The target was PilP, a pilus assembly protein from Shimia, or possibly one domain of it: MSDKTPKHVADQATTKGAMRQRNRLTLIGVMGNEKNPYALLMTTNRRILRVKLGDNTPGGRVAAIGKDTIVLNGGGRTTTLEIPG

The starting binder was a nanobody (VHH): EVQLVESGGGLVQAGGSLRLFCAASGFTVSNSFMAWLRQAPGKRREWVADIFGRGFTFYADSVKDRFTISRDNAKNTVSLQMNSLKPEDTAIYFCARYRITTGDDDTDIDSNYDYWGQGTQVTVSS

This is the structural model for those sequences.
């Protein structure tokens, strides 16, 4: 049985002050077709953004869109988001 | 024409339960991103719960473990089961469909949704 809920997720849930300084994004869908995929991202203000490769987002520029993942580059860091649950 | 119609509101004593219903027409709820929001007197509208196309649900901290959002695809409805109600849950409750944008950030929560119901009043007496 694999555990998909690592301890650092729980620690991030308790660190509200540090999280207010970052645009938190949640990947809620990947759609389109293999040639023109797009992703749906939810912001902390509960806005759903449709983004494609190369688009700018509050969390960085879209560098890659996978089946259930998105990779964002910004602020000197790379962030990988996966569809929750 | 897209329509959302809420029902099931009413007066209930603290500690009681209510189930709200949202009937949708003009689109399929299972293919959409749906939410419940509420607005207490004199306050800004606030998000309560989401249900998304794959069945994902999210809840505001203030209602987590007391409220359950669900949907019935055959009836094209979204429901909100509200248990252990408190006077601070008193509000007009709205069903809404999320707008999908490519655009700029906006802090107005109402602009996050492209269709709203008329709302149903929930009043929790102490």
């Amino acid at each position: 049985m694999s555990d998909k809920t690592p301890k650092h997720v729980a620690d991030q849930a308790t660190t509200k002050g540090a999280m207010r300084q970052r645009n938190r994004l949640t990947l809620i869908g990947v759609m389109g077709n293999e040639k023109n995929p797009y992703a749906l991202l939810m912001t902390t203000n509960r806005r759903i953004l449709r983004v494609k490769l190369g688009d700018n987002t509050p969390g960085g520029r879209v560098a890659a869109i996978g089946k259930d993942t998105i990779v964002l580059n910004g602020g000197g860091r790379t962030t990988t988001l996966e569809i929750p649950g | 024409e897209v329509q959302l119609v809420e029902s099931g509101g009413g007066l209930v004593q603290a500690g009681g339960s209510l189930r709200l219903f949202c009937a949708a027409s003009g689109f399929t709820v299972s293919n959409s991103f749906m939410a419940w929001l509420r607005q207490a007197p004199g306050k800004r509208r606030e998000w309560v719960a989401d249900i998304f196309g794959r069945g994902f649900t999210f809840y505001a901290d203030s209602v987590k473990d007391r409220f359950t959002i669900s949907r019935d695809n055959a009836k094209n409805t979204v429901s909100l089961q509200m248990n252990s109600l408190k006077p601070e849950d008193t509000a007009i409750y709205f069903c809404a469909r999320y707008r999908i944008t490519t655009g700029d950030d906006d802090t107005d929560i109402d602009s996050n949704y492209d269709y709203w119901g008329q709302g149903t009043q929930v009043t929790v007496s102490s």

The site centred on the target's strand residues R46, R47, I48, L49 and R50, beside a hydrophobic patch formed by I28, L40 and M42. Target loops added N45, D68, I83 and P84. The nanobody met this surface with all three of its binding loops, the CDRs, and with framework residue W47. Numbering here runs sequentially along each chain, without an antibody scheme.

Every structure and binding change below was predicted by computation, and none was measured. Each mutant was built from the best design so far, called the working design, and compared with it.

The first mutant was D50F/F52H/T102P. In CDR2, D50 had formed a salt bridge with target R46 and F52 had rested on target I28 and M42, while T102 in CDR3 lay against target R50. The predicted binding outlook was strongly negative, and the starting design stayed. No reliable pose emerged. Losing a charge pair, making a hydrophobic contact more polar and constraining CDR3 with proline could each have contributed.

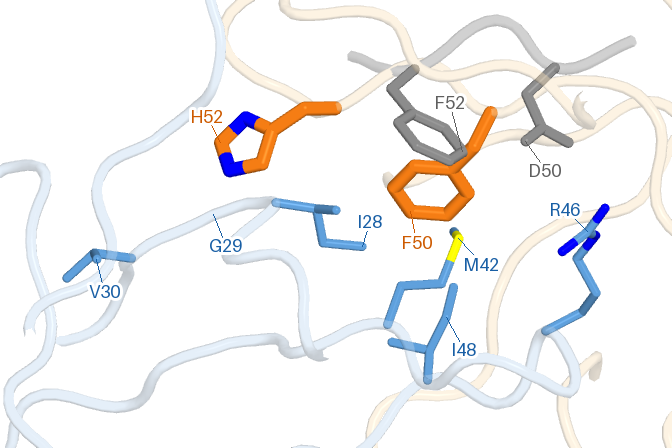
F52H and D50F near target I28, M42, R46 and I48, with old side chains gray, new ones orange and target residues blue. Only one of the repeated predictions is pictured each time, with dashes for its possible hydrogen bonds; only those that persist from model to model count as bonds in the text.

F56W enlarged a CDR2 side chain that had leaned on target I83 and P84. It was flagged as making little difference to predicted affinity and was set aside. The tryptophan touched target I28 and I83, while binder T102 left target R50, so the bigger ring seemed only to trade contacts.

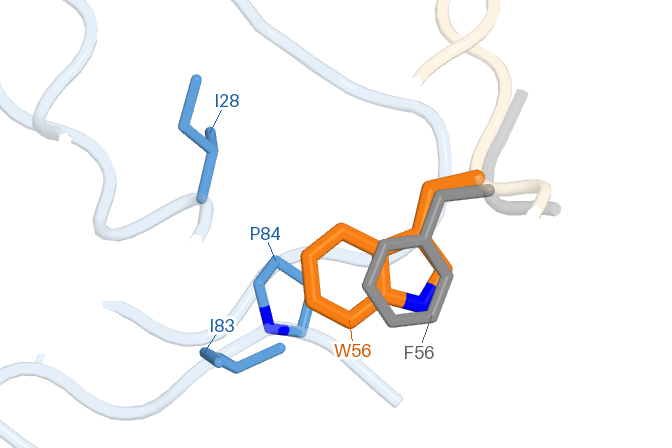
F56W beside target I28, I83 and P84.

F56L put a smaller side chain at the same spot by target I83 and P84. With it in place, the binder was predicted to outbind the working design, and it was carried forward. Leucine settled against target I28 and P84. Binder F52 also reached target I48, binder F58 met target M42, and binder T107 hydrogen-bonded to target R47. The compact residue may have let its neighbours fit more closely.

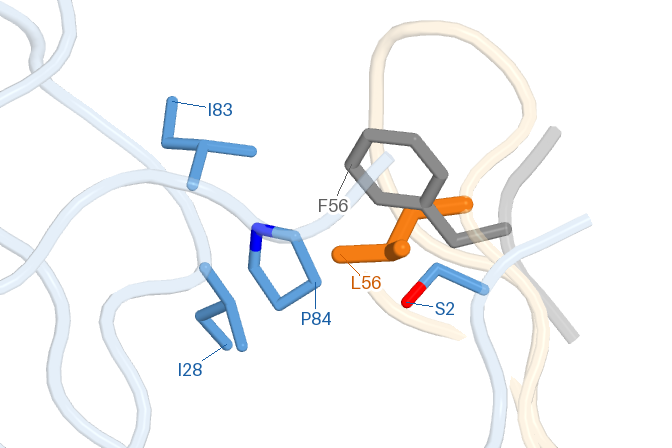
F56L with target S2, I28, I83 and P84.

D105V/T107Y/N112W changed three CDR3 residues that had hydrogen-bonded to target R47, with N112 also bonding to the backbone of target N45 and R46. The computed outlook was far poorer, so the mutant was dropped. It could not be placed with confidence, but swapping small polar groups for bulkier, greasier ones plausibly broke that network.

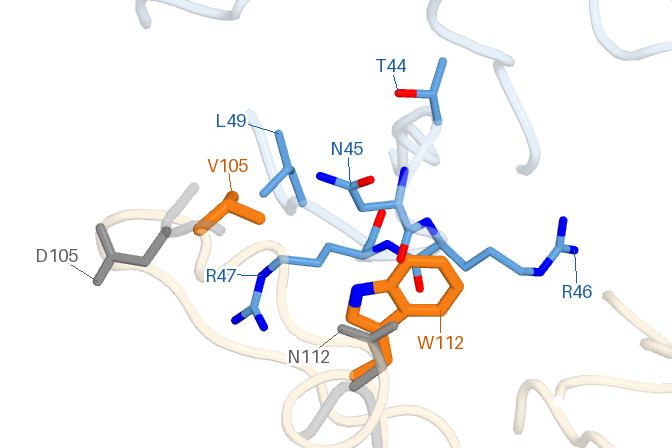
N112W and D105V laid onto the earlier pose, near target N45, R46, R47 and L49.

Next came R54Y/Y98V/T101M. R54 had paired with target D68, Y98 had hydrogen-bonded to target R46 and touched I48, and T101 had lain against target R47 while its backbone bonded to target I48 and R50. The flag was a predicted affinity loss, and nothing was kept. M101 preserved the backbone bonds and added packing against target I48 and L49, but Y54 had no stable partner and V98 reached only target I48. The lost polar interactions probably outweighed the extra packing.

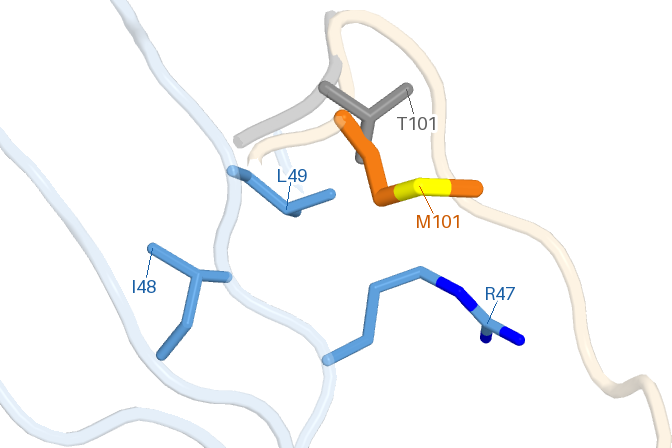
T101M alongside target R47, I48 and L49.

In R99Y/G103M/N112M, the first two positions had only grazed target I48 and L49, whereas N112 had hydrogen-bonded to target N45, R46 and R47. This binder was predicted to fall far short of the working design and was discarded. Without a trustworthy pose the cause stayed open, though the loss of N112's bonds was again a suspect.

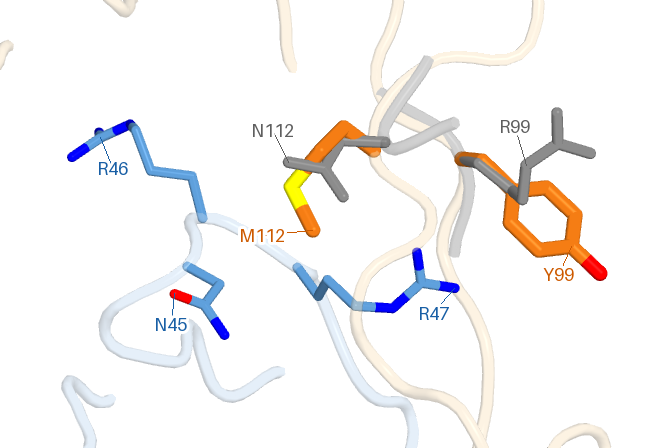
N112M and R99Y superimposed on the earlier pose, by target N45, R46 and R47.

F58R/D104G/D106N replaced a CDR2 ring resting on target M42 and two CDR3 aspartates that had brushed target R47 and N45. Its modelled outlook was negative, and the working design stood. N106 gained contact with target R47. R58 still touched target M42 but brought positive charge close to target R46, whose salt bridge with binder D50 disappeared. Adding a cation while removing two anions likely suited this arginine-rich surface poorly.

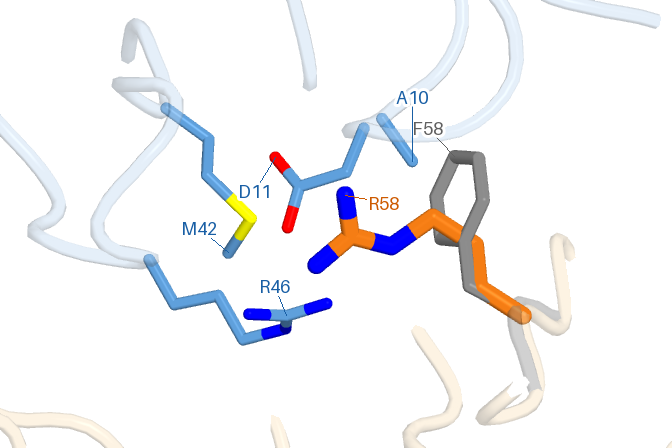
F58R near target A10, D11, M42 and R46, with the old binder laid onto the new pose.

D104S/N112R altered a glancing contact with target R47 and the asparagine bonded to target N45, R46 and R47. It drew a flag for lower predicted affinity and was not retained. R112 lay along all three target residues but kept a hydrogen bond only to N45, and S104 had no lasting contact. A long cation was probably a poor stand-in for a short amide beside two arginines.

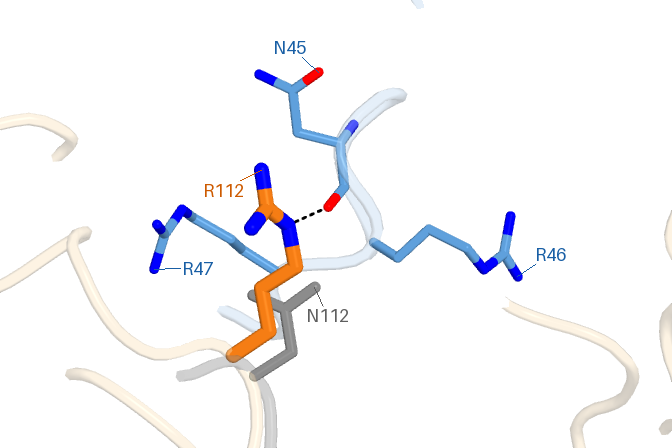
N112R with target N45, R46 and R47.

R99W/S111Y put aromatics at two CDR3 positions that had been in faint contact with target I48 and R47, respectively. With both in place, the binder was expected to underperform the working design by a wide margin, and neither was adopted. No dependable pose was found. The rings may have crowded the interface or reshaped the loop.

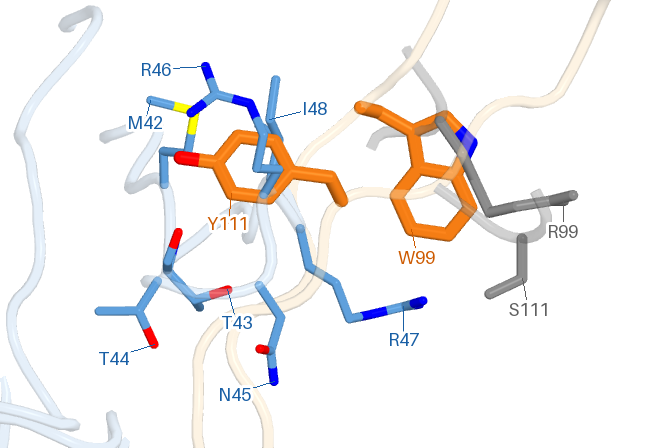
S111Y and R99W laid onto the earlier pose, along target M42 through I48.

I100Y changed a single CDR3 residue, nestled among target L40, I48 and R50. The predicted outlook was sharply negative, so isoleucine stayed. Tyrosine kept target L40 and I48 but lost R50. Binder Y98 also lost its hydrogen bond to target R46, and binder R99 came near the like-charged target R47. The longer ring apparently disturbed the loop around it.

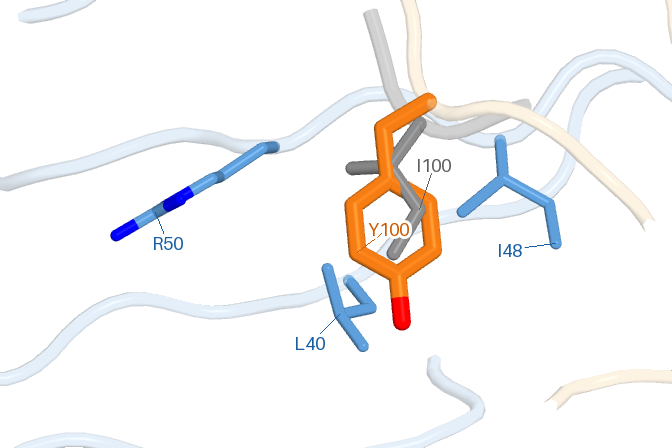
I100Y among target L40, I48 and R50.

T101D placed a negative charge where threonine had touched target R47 and paired its backbone with target I48 and R50. The computation flagged a possible no-op for affinity, and the substitution was left out. Aspartate formed a salt bridge with target R47, but its backbone bond to target R50 went, as did the bond from binder T107 to target R47. Gain and losses may have cancelled.

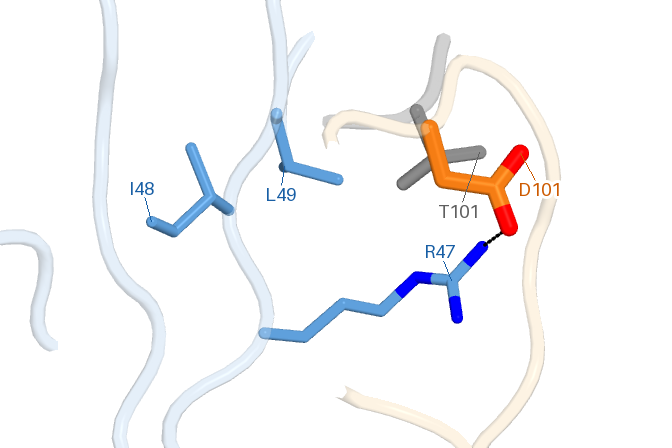
T101D next to target R47, I48 and L49.

F33N removed a CDR1 ring that had spanned target I28, M31, L40 and I48. In the model, this binder appeared to match the working design, which was retained. Asparagine touched only target I48, suggesting that the ring's broad contact had brought little net benefit.

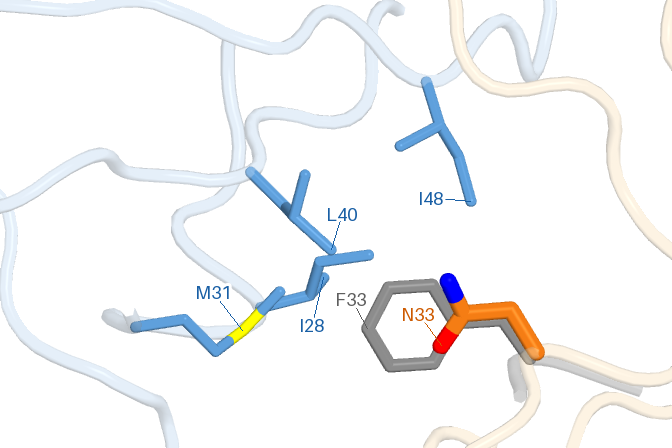
F33N facing target I28, M31, L40 and I48.

R54K/T101F/D105L changed the partner of target D68, the threonine lying on target R47, and an aspartate with a backbone hydrogen bond to that same arginine. The predicted outlook was positive, and this became the working design. K54 kept the salt bridge, and F101 lay against target R47 with its backbone bonds intact. L105 only skimmed target L49, and binder I109 replaced T107 in bonding to target R47. Aromatic rings often pack well against arginine, making F101 a plausible contributor, though it was not tested alone.

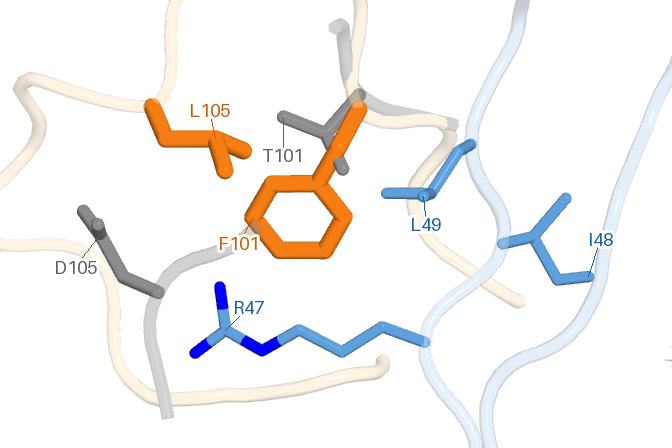
T101F and D105L by target R47, I48 and L49.

F33L/K54R shrank the ring covering target I28, M31, L40 and I48, and restored arginine opposite target D68. The pair was flagged for a predicted affinity gain, and both were carried forward. L33 touched target L40 and I48, R54 held the salt bridge, and binder F52 and I100 both lost contact with target I48. These contacts did not explain the gain or show which substitution produced it.

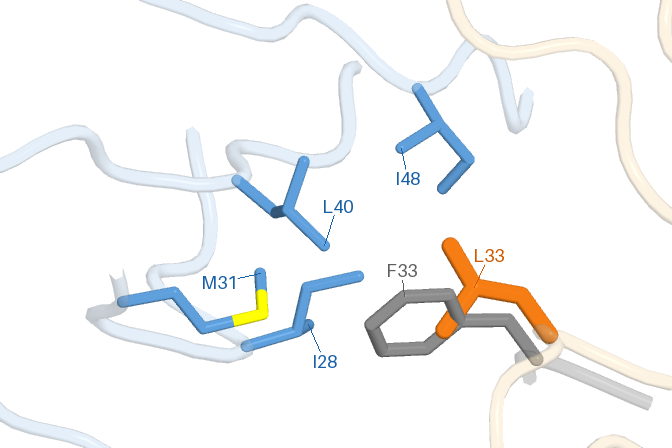
F33L with target I28, M31, L40 and I48.

T107Q lengthened a CDR3 residue that by then scarcely reached target R47. With glutamine there, predicted binding was about level with the working design, so threonine stayed. Q107 made no persistent target contact, as might be expected at the edge of an interface.

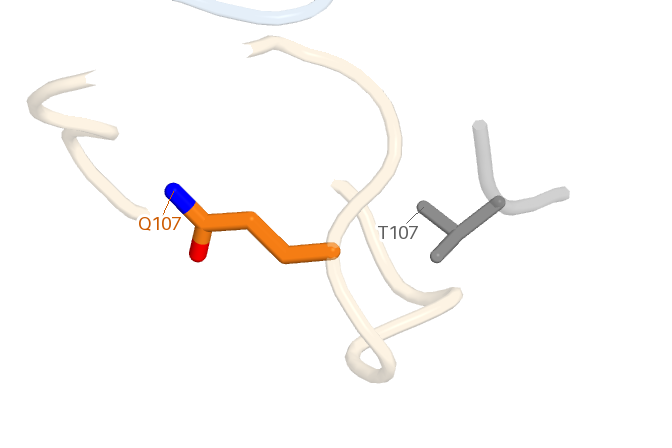
T107Q, with the old binder laid onto the new pose and no target residue close enough to draw.

L105D returned aspartate to a position where leucine had come to rest on target R47. The computed outlook was neutral, and leucine remained. D105 found no steady partner, which suggested that the leucine's contact was worth little in this design.

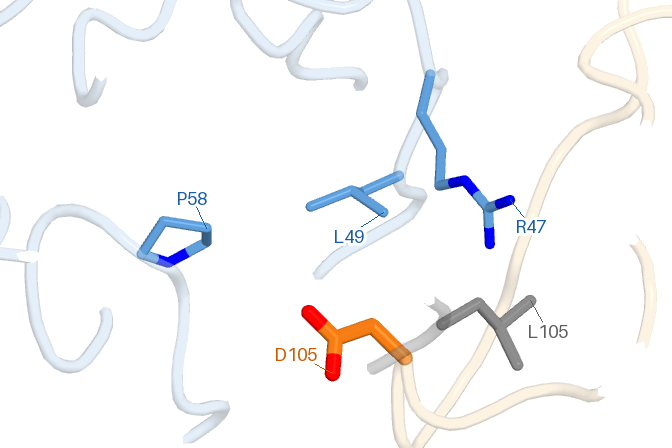
L105D near target R47, L49 and P58.

F52I/L105W replaced the ring on target I28 and M42 along with the leucine on target R47. The prediction flagged an affinity loss, and the mutant was passed over. W105 spread across target L49, N56, T57 and P58, but I52 kept only target I28, and binder F58 also lost target M42. New contacts at the rim probably could not repay the packing lost around that methionine.

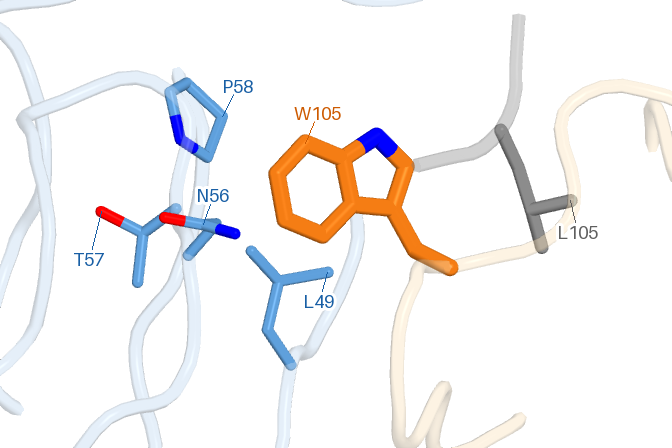
L105W by target L49, N56, T57 and P58, with the old binder laid onto the new pose.

The best design overall carried F33L/F56L/T101F/D105L relative to the start. It was predicted to bind far better than the starting nanobody, with a confidently modelled interface.

Its sequence was: EVQLVESGGGLVQAGGSLRLFCAASGFTVSNSLMAWLRQAPGKRREWVADIFGRGLTFYADSVKDRFTISRDNAKNTVSLQMNSLKPEDTAIYFCARYRIFTGDLDTDIDSNYDYWGQGTQVTVSS

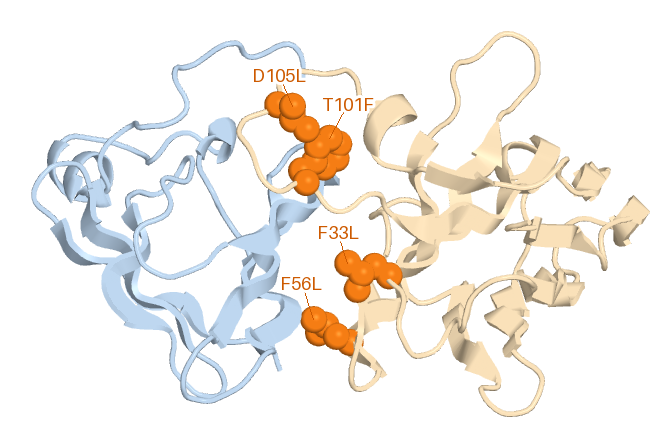
The whole final complex, with the target pale blue, the binder pale orange and side chains that differ from the start as orange spheres.

Taken together, the predictions favored a binder whose CDR3 paired with the target's strand, with the backbone at position 101 bonded to target I48 and R50. In the best design that position carried phenylalanine against target R47. Next door, binder position 100 strongly preferred isoleucine to tyrosine. Over the hydrophobic patch, the favored arrangement kept rings at binder 52 and 58, on target I28 and M42, with smaller leucines at 33 and 56.

The polar contacts to preserve were binder D50 and Y98 with target R46, a positive residue at binder 54 with target D68, and the short amide of binder N112 with the backbone of target N45 and R46. The evidence for these came from combined substitutions, so their individual worth remained uncertain. Binder positions 105 and 107 tolerated the single changes tried. The predictions went against mutants that put bulky residues at binder 112 or aromatics at 99, added positive charge near target R46 and R47, or gave up central packing for contacts at the rim.